Target, a flavodoxin-like domain-containing protein from Bacillota: MNVGLIVYSYTGNTLSVAEKIGAALQQKGHTVTLERITAADPNPNNRAPVTLTNAPDPQPYDQLILAAPVNGFSLAMVMQAYLKSRPQLAGKPVSLFVTHAFPKAWLGGNQTIRQFKSSVEANGATVRQTGVINWMNRKREAEITALAEQFSSL

Starting design, an 86-residue minibinder: NLLKKELNNIVKTAKSEEEFAKKLIIVYKAFKGKYLDEYDELKVKKGKVSKKEQEKNDKRIKELENISADAMELFEKAVEEWKKLQ

Folding the sequences together gives this model.
């Protein structure tokens, strides 16, 4: 399958997870393209309106994986702005994950996944799978490995 | 070990899930301001500074990851302990 990975990443942490998922998909015989969402001010602590400088077109892909960090207990503003720009996700299966410094069930991880899912569905997509990586967990590599297996089992 | 003491106090004194969550968020925001914002700034600088500065930053990044992992374990334990008391 032709899989698009569309990622906003500030520190590179979310990008590194997406790269491992991409490698797992390639090993299973899929074609994978990783694309970056970028903004004029990429700093997630800036509360000013987001101006996107790259907004990848999802239309060429059979399936999408969208990824962003959690910031301020919600989805990163750059990913929110991307989804508000109405990317062509209609009718596409989408999986999504976030990276979060702290436990997913508790400090906004579940809320952020619900927010992310709702925004993707508002664009007409079907959400397949969701995930949270607890970045500061000492077992982070095991979490990433499990997520990559989960998301690569199309 | 001020973080552990503060979290233990929240576990013992919060009377509702809403109060527990609110107090935990305040402690997390203080931790973020002290440690995670520095971590993010150092990560963004990677590859953009002198070799000597990068070596110093890499050591600090690793230190901040260990501090954060210890803190995360304390947050997880506080959540588990509070849930057991409910």
């Amino acid at each position: 399958m032709n899989v698009g990975l569309i990622v906003y990443s500030y520190t590179g942490n979310t990008l590194s997870v997406a790269e491992k998922i991409g490698a797992a998909l390639q090993q299973k015989g899929h074609t994978v393209t990783l694309e970056r969402i970028t903004a004029a001010d990429p700093n997630p602590n800036n509360r000013a309106p987001v101006t996107l400088t790259n907004a990848p077109d999802p239309q060429p892909y059979d399936q999408l994986i969208l990824a962003a960090p959690v910031n301020g207990f919600s989805l990163a503003m750059v990913m929110q702005a991307y989804l508000k720009s109405r990317p062509q996700l209609a009718g596409k299966p989408v999986s999504l994950f976030v990276t979060h410094a702290f436990p997913k069930a508790w400090l906004g991880g579940n809320q952020t996944i619900r927010q992310f899912k709702s925004s993707v569905e508002a664009n007409g997509a079907t959400v397949r799978q969701t995930g949270v990586i607890n970045w500061m967990n000492r077992k982070r590599e095991a979490e990433i490995t499990a997520l990559a297996e989960q998301f690569s089992s199309l | 070990n001020l973080l552990k003491k503060e979290l233990n106090n929240i576990v013992k004194t919060a009377k509702s899930e809403e109060e527990f969550a609110k107090k935990l968020i305040i402690v997390y925001k203080a931790f973020k301001g002290k440690y995670l914002d520095e971590y993010d700034e150092l990560k963004v600088k990677k590859g953009k500074v002198s070799k000597k500065e990068q070596e110093k930053n890499d050591k600090r990044i690793k230190e901040l990851e260990n501090i954060s992992a210890d803190a995360m374990e304390l947050f997880e334990k506080a959540v588990e302990e509070w849930k057991k008391l409910q």

The site lies mostly on the target's loops. It includes a hydrophobic patch of Phe73, Phe102, Pro103, Trp106 and Leu107, a stretch from Asn134 to Arg140, and Tyr10, Thr11 and Asn13 near the start of the chain. The binder meets it with its second and third helices, and every substitution below is in the binder. All structures and binding outcomes here are computed predictions, and none comes from an assay.

For the Ala69Gly variant, binding to the target probably deteriorates. Ala69, in the third helix, rests against the target's Arg138, whereas glycine only grazes Arg138 and Met136. The binder's Ala21 also loses the target's Trp106. The missing methyl group and glycine's poor helix propensity may both contribute.

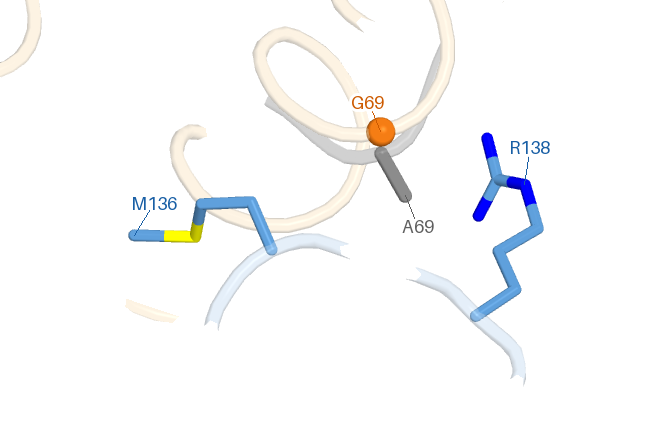
Ala69Gly beside the target's Met136 and Arg138, with the old side chain in gray, the new one in orange and target residues in blue. Each close-up shows one of several predicted models, with close polar atoms joined by dashes; the discussion ignores those that don't recur across predictions.

With Phe75Trp, predicted binding goes up. Phe75, in the third helix, lies against the target's Phe102, and tryptophan keeps that contact while reaching Pro103 and Leu107. The larger ring appears to cover more of the hydrophobic patch. This variant becomes the running best.

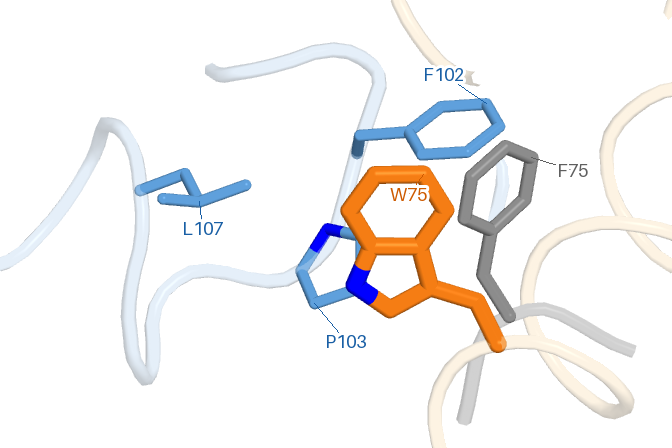
Phe75Trp with the target's Phe102, Pro103 and Leu107.

Lys29Arg is expected to leave the complex about as strong as before. In the running best, Lys29 of the second helix has no stable partner, and arginine merely brushes the target's Phe73. The binder's Phe20 and Leu24 lose the target's Trp106 and Leu107 respectively, at no evident cost. Lysine stays.

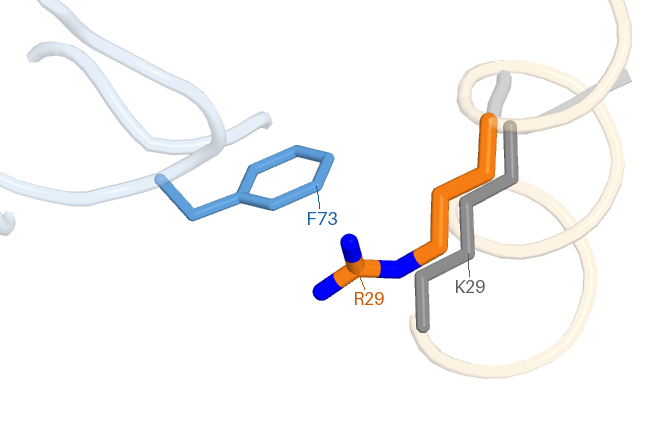
Lys29Arg near the target's Phe73.

Val44Lys is a large predicted loss for binding. Val44, in the second helix, sits against the target's Tyr10, and lysine touches both Tyr10 and Thr11. The added contact does not explain the loss, but a long, charged side chain may be a poor fit where compact, nonpolar valine sat.

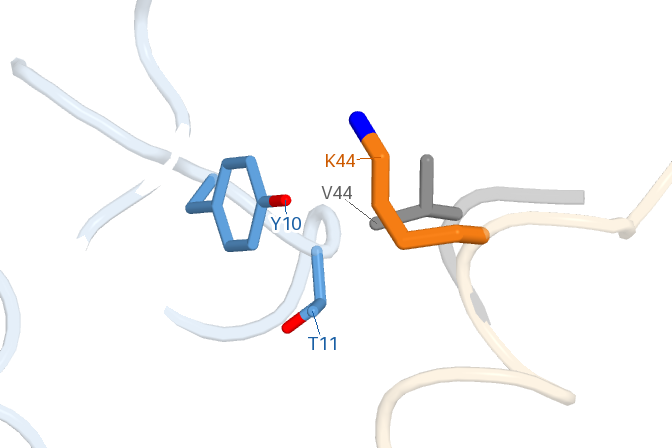
Val44Lys with the target's Tyr10 and Thr11.

For Glu73Gln, binding probably worsens. The binder's Glu73, in the third helix, forms a salt bridge with the target's Arg138, which glutamine scarcely reaches. The two side chains are similar in size, so the charge is the likely difference. A new contact between the binder's Glu17 and the target's Trp106 does not make up for it.

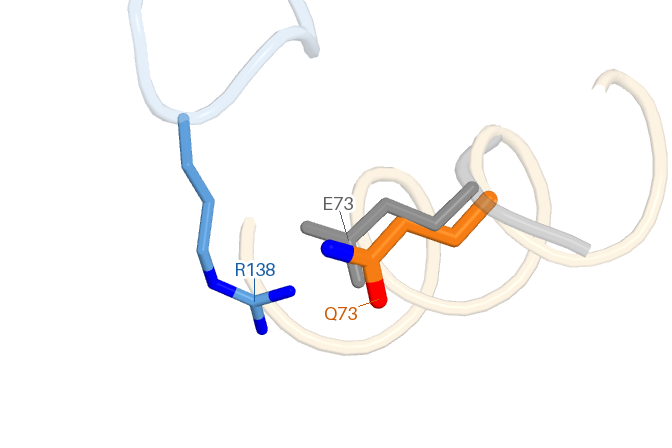
Glu73Gln beside the target's Arg138.

With Met72Ile, predicted binding stays put. From the third helix, Met72 contacts the target's Phe102, Asn134 and Asn137. Isoleucine keeps Phe102 and trades the asparagines for Pro103 and Met136, while the binder's Leu24 loses the target's Leu107. One sizeable hydrophobic residue seems to serve as well as the other, and methionine is retained.

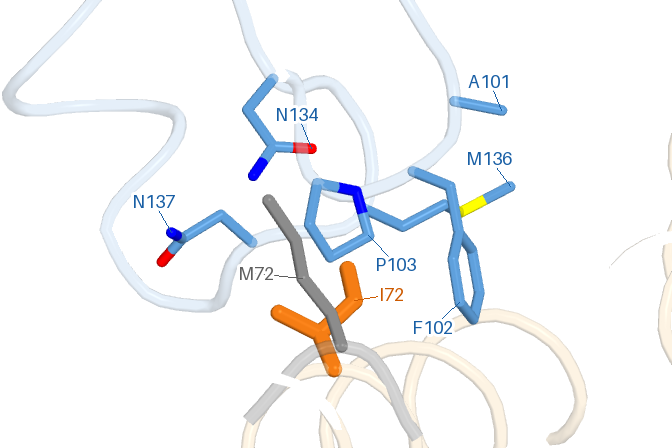
Met72Ile among the target's Phe102, Pro103, Asn134, Met136 and Asn137.

Together, Phe20Tyr and Glu65Leu are expected to weaken the complex. In the second helix, Phe20 lies against the target's Trp106, but tyrosine finds no lasting contact. In the third, Glu65 touches the target's Met136 and forms a salt bridge with Arg140, and leucine keeps only Met136. The binder's Leu24 also loses the target's Leu107. Either substitution could be responsible.

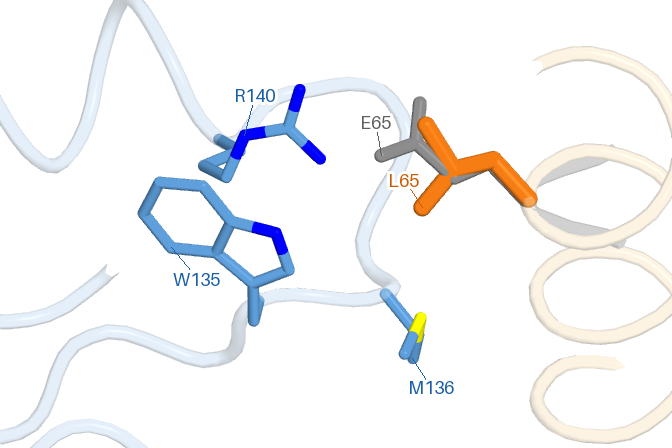
Glu65Leu with the target's Trp135, Met136 and Arg140.

Ile25Val is roughly binding-neutral in the prediction. Both side chains reach the target's Phe73 from the second helix, and the binder's Glu17 picks up the target's Trp106. Isoleucine's extra carbon appears dispensable, but the running best is unchanged.

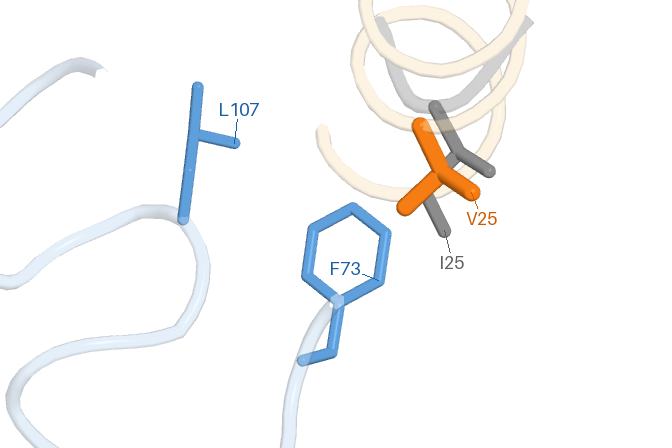
Ile25Val near the target's Phe73 and Leu107.

For the Tyr39Pro variant, binding probably deteriorates sharply. Tyr39 hydrogen-bonds to the target's Trp135 and leans on Met136. With proline, the model cannot place the binder reliably, so the new contacts are unknown. Proline removes the ring and hydroxyl and is also likely to distort the second helix, and these effects cannot be separated.

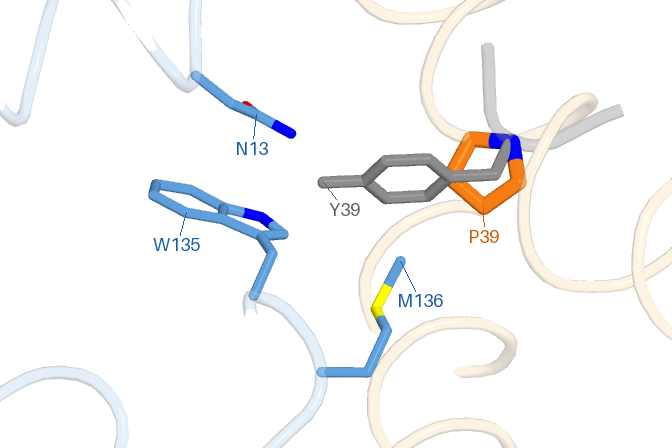
Tyr39Pro, laid onto the earlier design's pose, with the target's Asn13, Trp135 and Met136.

With Phe31Tyr, predicted binding hardly moves. Phe31, in the second helix, touches the target's Phe102, while tyrosine makes no consistent contact, and the binder's Trp75 loses the target's Leu107. These contacts may be peripheral, since losing them costs so little. Phenylalanine stays.

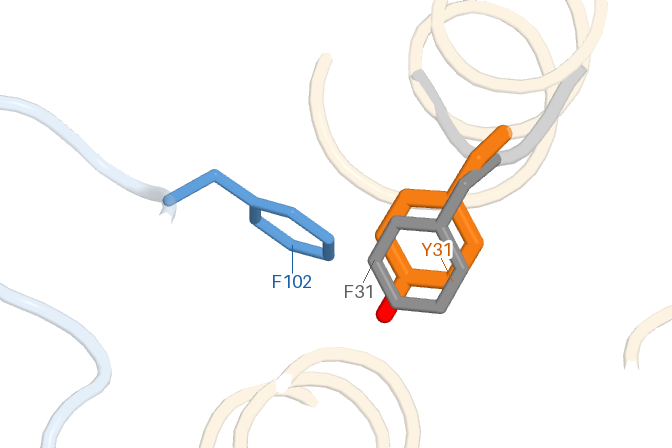
Phe31Tyr near the target's Phe102.

The pair Glu17Ser and Glu65Phe is expected to leave the strength of the complex essentially unchanged. Glu17, in the second helix, only skims the target's Trp106, and serine has no regular partner. Phe65 gives up the salt bridge to the target's Arg140 but lies against Met136 and Arg138. The binder's Tyr28, Leu36 and Tyr39 gain packing on the target's Leu107, Met136 and Trp135 respectively, while Leu24 loses Leu107. The added packing may offset the lost bridge, which is apparently not indispensable. Neither substitution is kept.

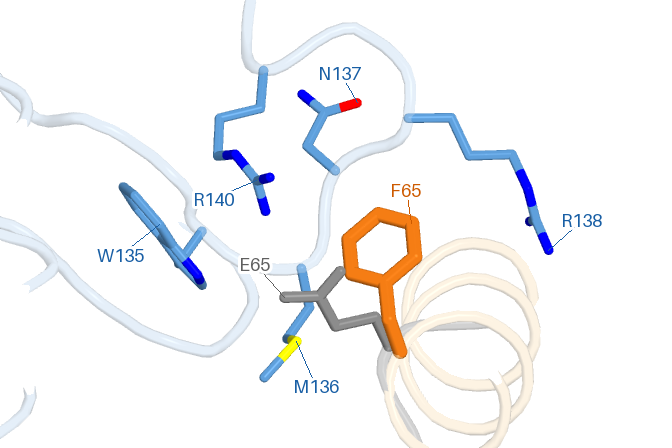
Glu65Phe with the target's Trp135, Met136, Arg138 and Arg140.

Lys29Thr is predicted to be about neutral for binding. Neither side chain holds a contact with the target. Together with the arginine result, this suggests that binder position 29 contributes little, and lysine again stays.

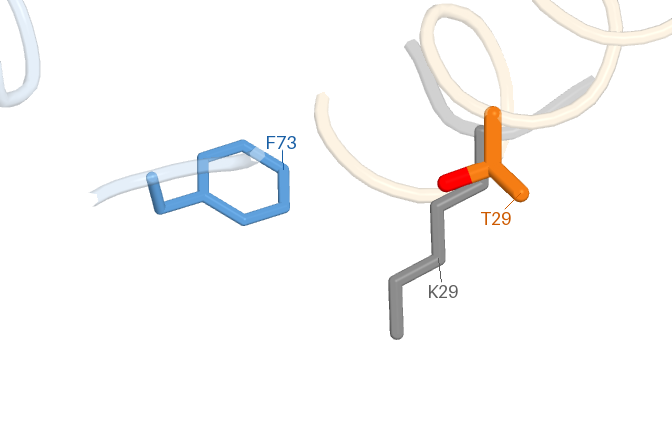
Lys29Thr near the target's Phe73.

For Glu65Arg, binding probably becomes much worse. The salt bridge to the target's Arg140 gives way to a positive charge close to that same arginine. Repulsion is the likely cause, since uncharged phenylalanine at this position was tolerated in its paired variant.

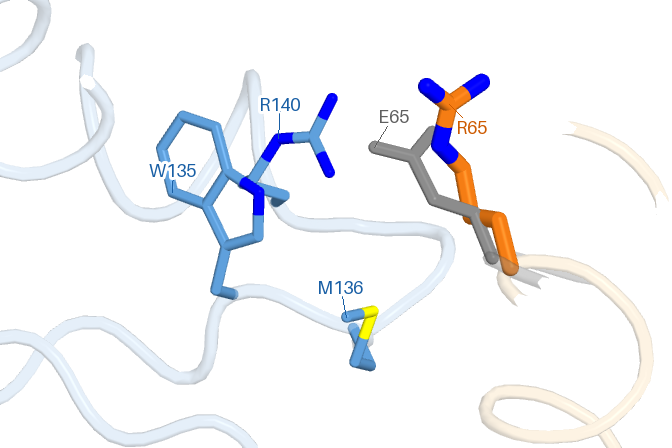
Glu65Arg with the target's Trp135, Met136 and Arg140.

With Lys43Thr, predicted binding drops steeply. Lys43, in the second helix, lies along the target's Thr11 and hydrogen-bonds to Asn13. Threonine keeps the Thr11 contact but seems too short to reach Asn13, which points to that hydrogen bond as an anchor.

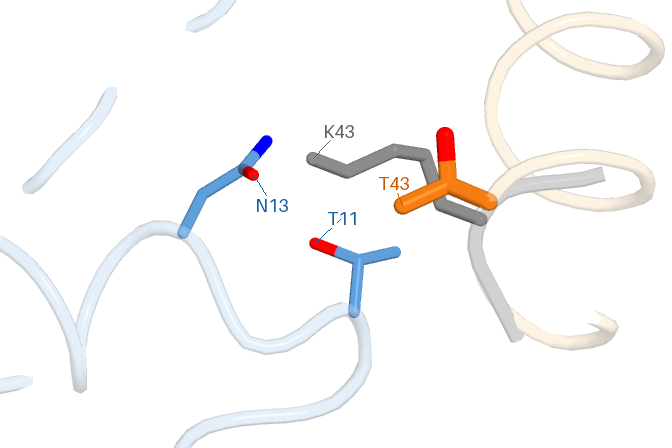
Lys43Thr with the target's Thr11 and Asn13.

Asp70Met is expected to weaken the complex greatly. Asp70, in the third helix, forms a salt bridge with the target's Arg138, and methionine makes only glancing contact. As at binder position 73, the arginine appears to need an acidic partner.

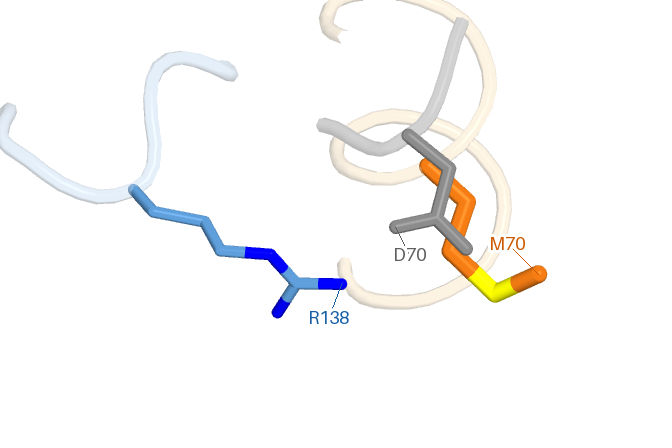
Asp70Met beside the target's Arg138.

Combining Leu36Phe with Met72Thr is a predicted loss for binding. Leu36, in the second helix, touches the target's Phe102, and phenylalanine extends this to Ala101 and Met136. Thr72 only brushes the target's Phe102, Asn134, Met136 and Asn137, whereas methionine packed closely. A small polar residue may underfill a space that methionine and isoleucine both suit, but crowding by Phe36 cannot be excluded.

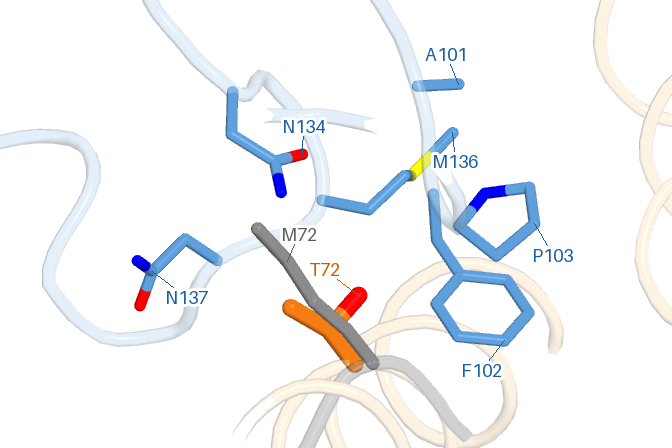
Met72Thr among the target's Phe102, Asn134, Met136 and Asn137.

For the variant with Ala21Ile and Glu76Asp, binding probably improves. In the second helix, Ala21 touches the target's Trp106, and isoleucine contacts Leu107 instead. In the third, Glu76 has no stable partner in the running best, whereas the shorter aspartate sits against the target's Lys104 and forms a salt bridge with it. The binder's Asn66 also gains a hydrogen bond to the target's Arg138. Hydrophobic bulk and charge pairing could each help, and the credit cannot be divided. Both substitutions enter the running best.

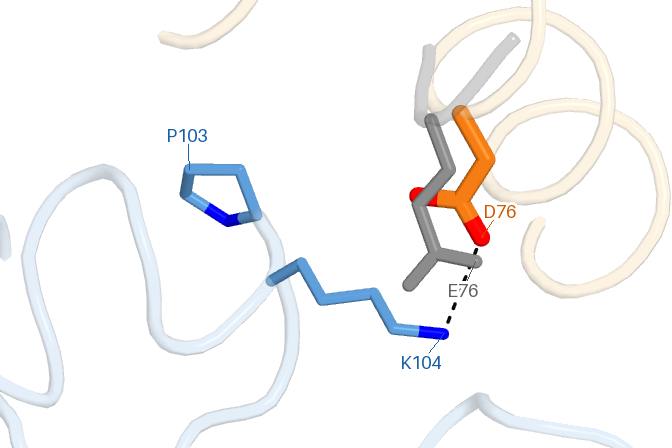
Glu76Asp with the target's Pro103 and Lys104.

With Leu24Trp and Glu73Gln, predicted binding goes down. Leu24, in the second helix, contacts the target's Trp106, while tryptophan shifts to Phe102, Pro103 and Leu107. Gln73 again loses the salt bridge to the target's Arg138, and the binder's Asn66 loses its hydrogen bond there. Glu73Gln was unfavorable alone, so it may account for the decline, leaving the effect of Trp24 unknown.

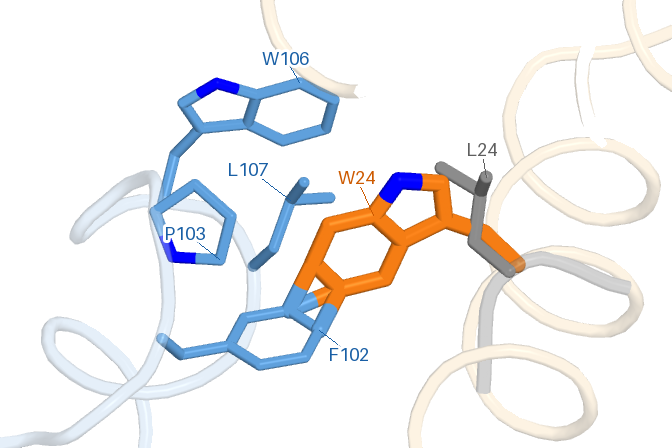
Leu24Trp with the target's Phe102, Pro103, Trp106 and Leu107.

Val79Glu is expected to strengthen the complex. Val79, in the third helix, rests on the target's Trp106. Glutamate hydrogen-bonds to that residue and joins the binder's Asp76 in pairing with the target's Lys104, so an acid seems to suit this edge of the patch. Nearby packing shifts: the binder's Ile25 gains the target's Trp106, and Tyr28 moves from Phe73 to Trp106 and Leu107. The binder's Met72 and Trp75 lose the target's Asn137 and Pro103 respectively. The substitution is kept.

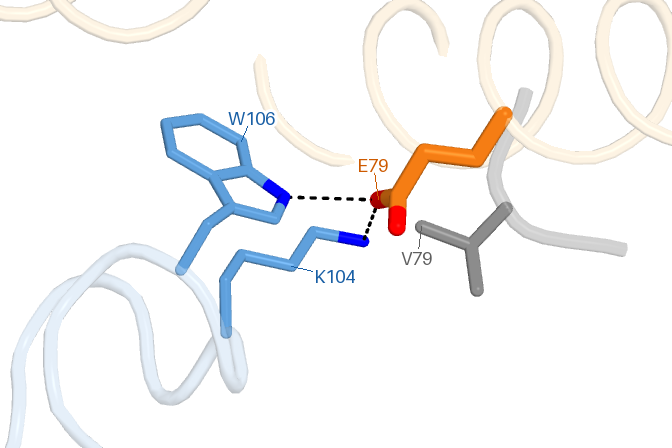
Val79Glu with the target's Lys104 and Trp106.

The best design overall carries Ala21Ile, Phe75Trp, Glu76Asp and Val79Glu. It is predicted to bind far better than the starting design, and its interface is modelled with confidence.

Final design: NLLKKELNNIVKTAKSEEEFIKKLIIVYKAFKGKYLDEYDELKVKKGKVSKKEQEKNDKRIKELENISADAMELWDKAEEEWKKLQ

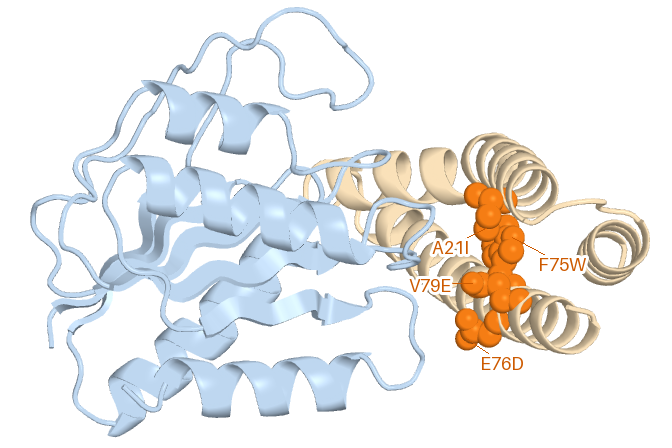
The whole final complex, with the target in pale blue, the binder in pale orange and the side chains that differ from the start as orange spheres.

The predictions favor a binder that covers the target's hydrophobic patch and answers its positive charges with acids. Around the target's Phe102 and Trp106, they favor tryptophan at binder position 75 and methionine or isoleucine at 72, accompanied by the binder's Ile21, Leu24, Ile25 and Tyr28. The target's Arg138 is best served by Asp70 and Glu73, with Ala69 packed against it, and the target's Lys104 by Asp76 and Glu79. Binder position 65 can hold glutamate for the target's Arg140, or apparently phenylalanine.

In the second helix, the predictions favor keeping Tyr39 against the target's Trp135 and Met136, Lys43 within hydrogen-bonding reach of its Asn13, and compact Val44 on its Tyr10. Binder position 29 is permissive, and 25 and 31 accept conservative changes. The changes to avoid are a positive charge facing Arg140, neutral replacements for the acids at Arg138, lysine at 44, a short side chain at 43, and proline at 39 or glycine at 69 within the binding helices.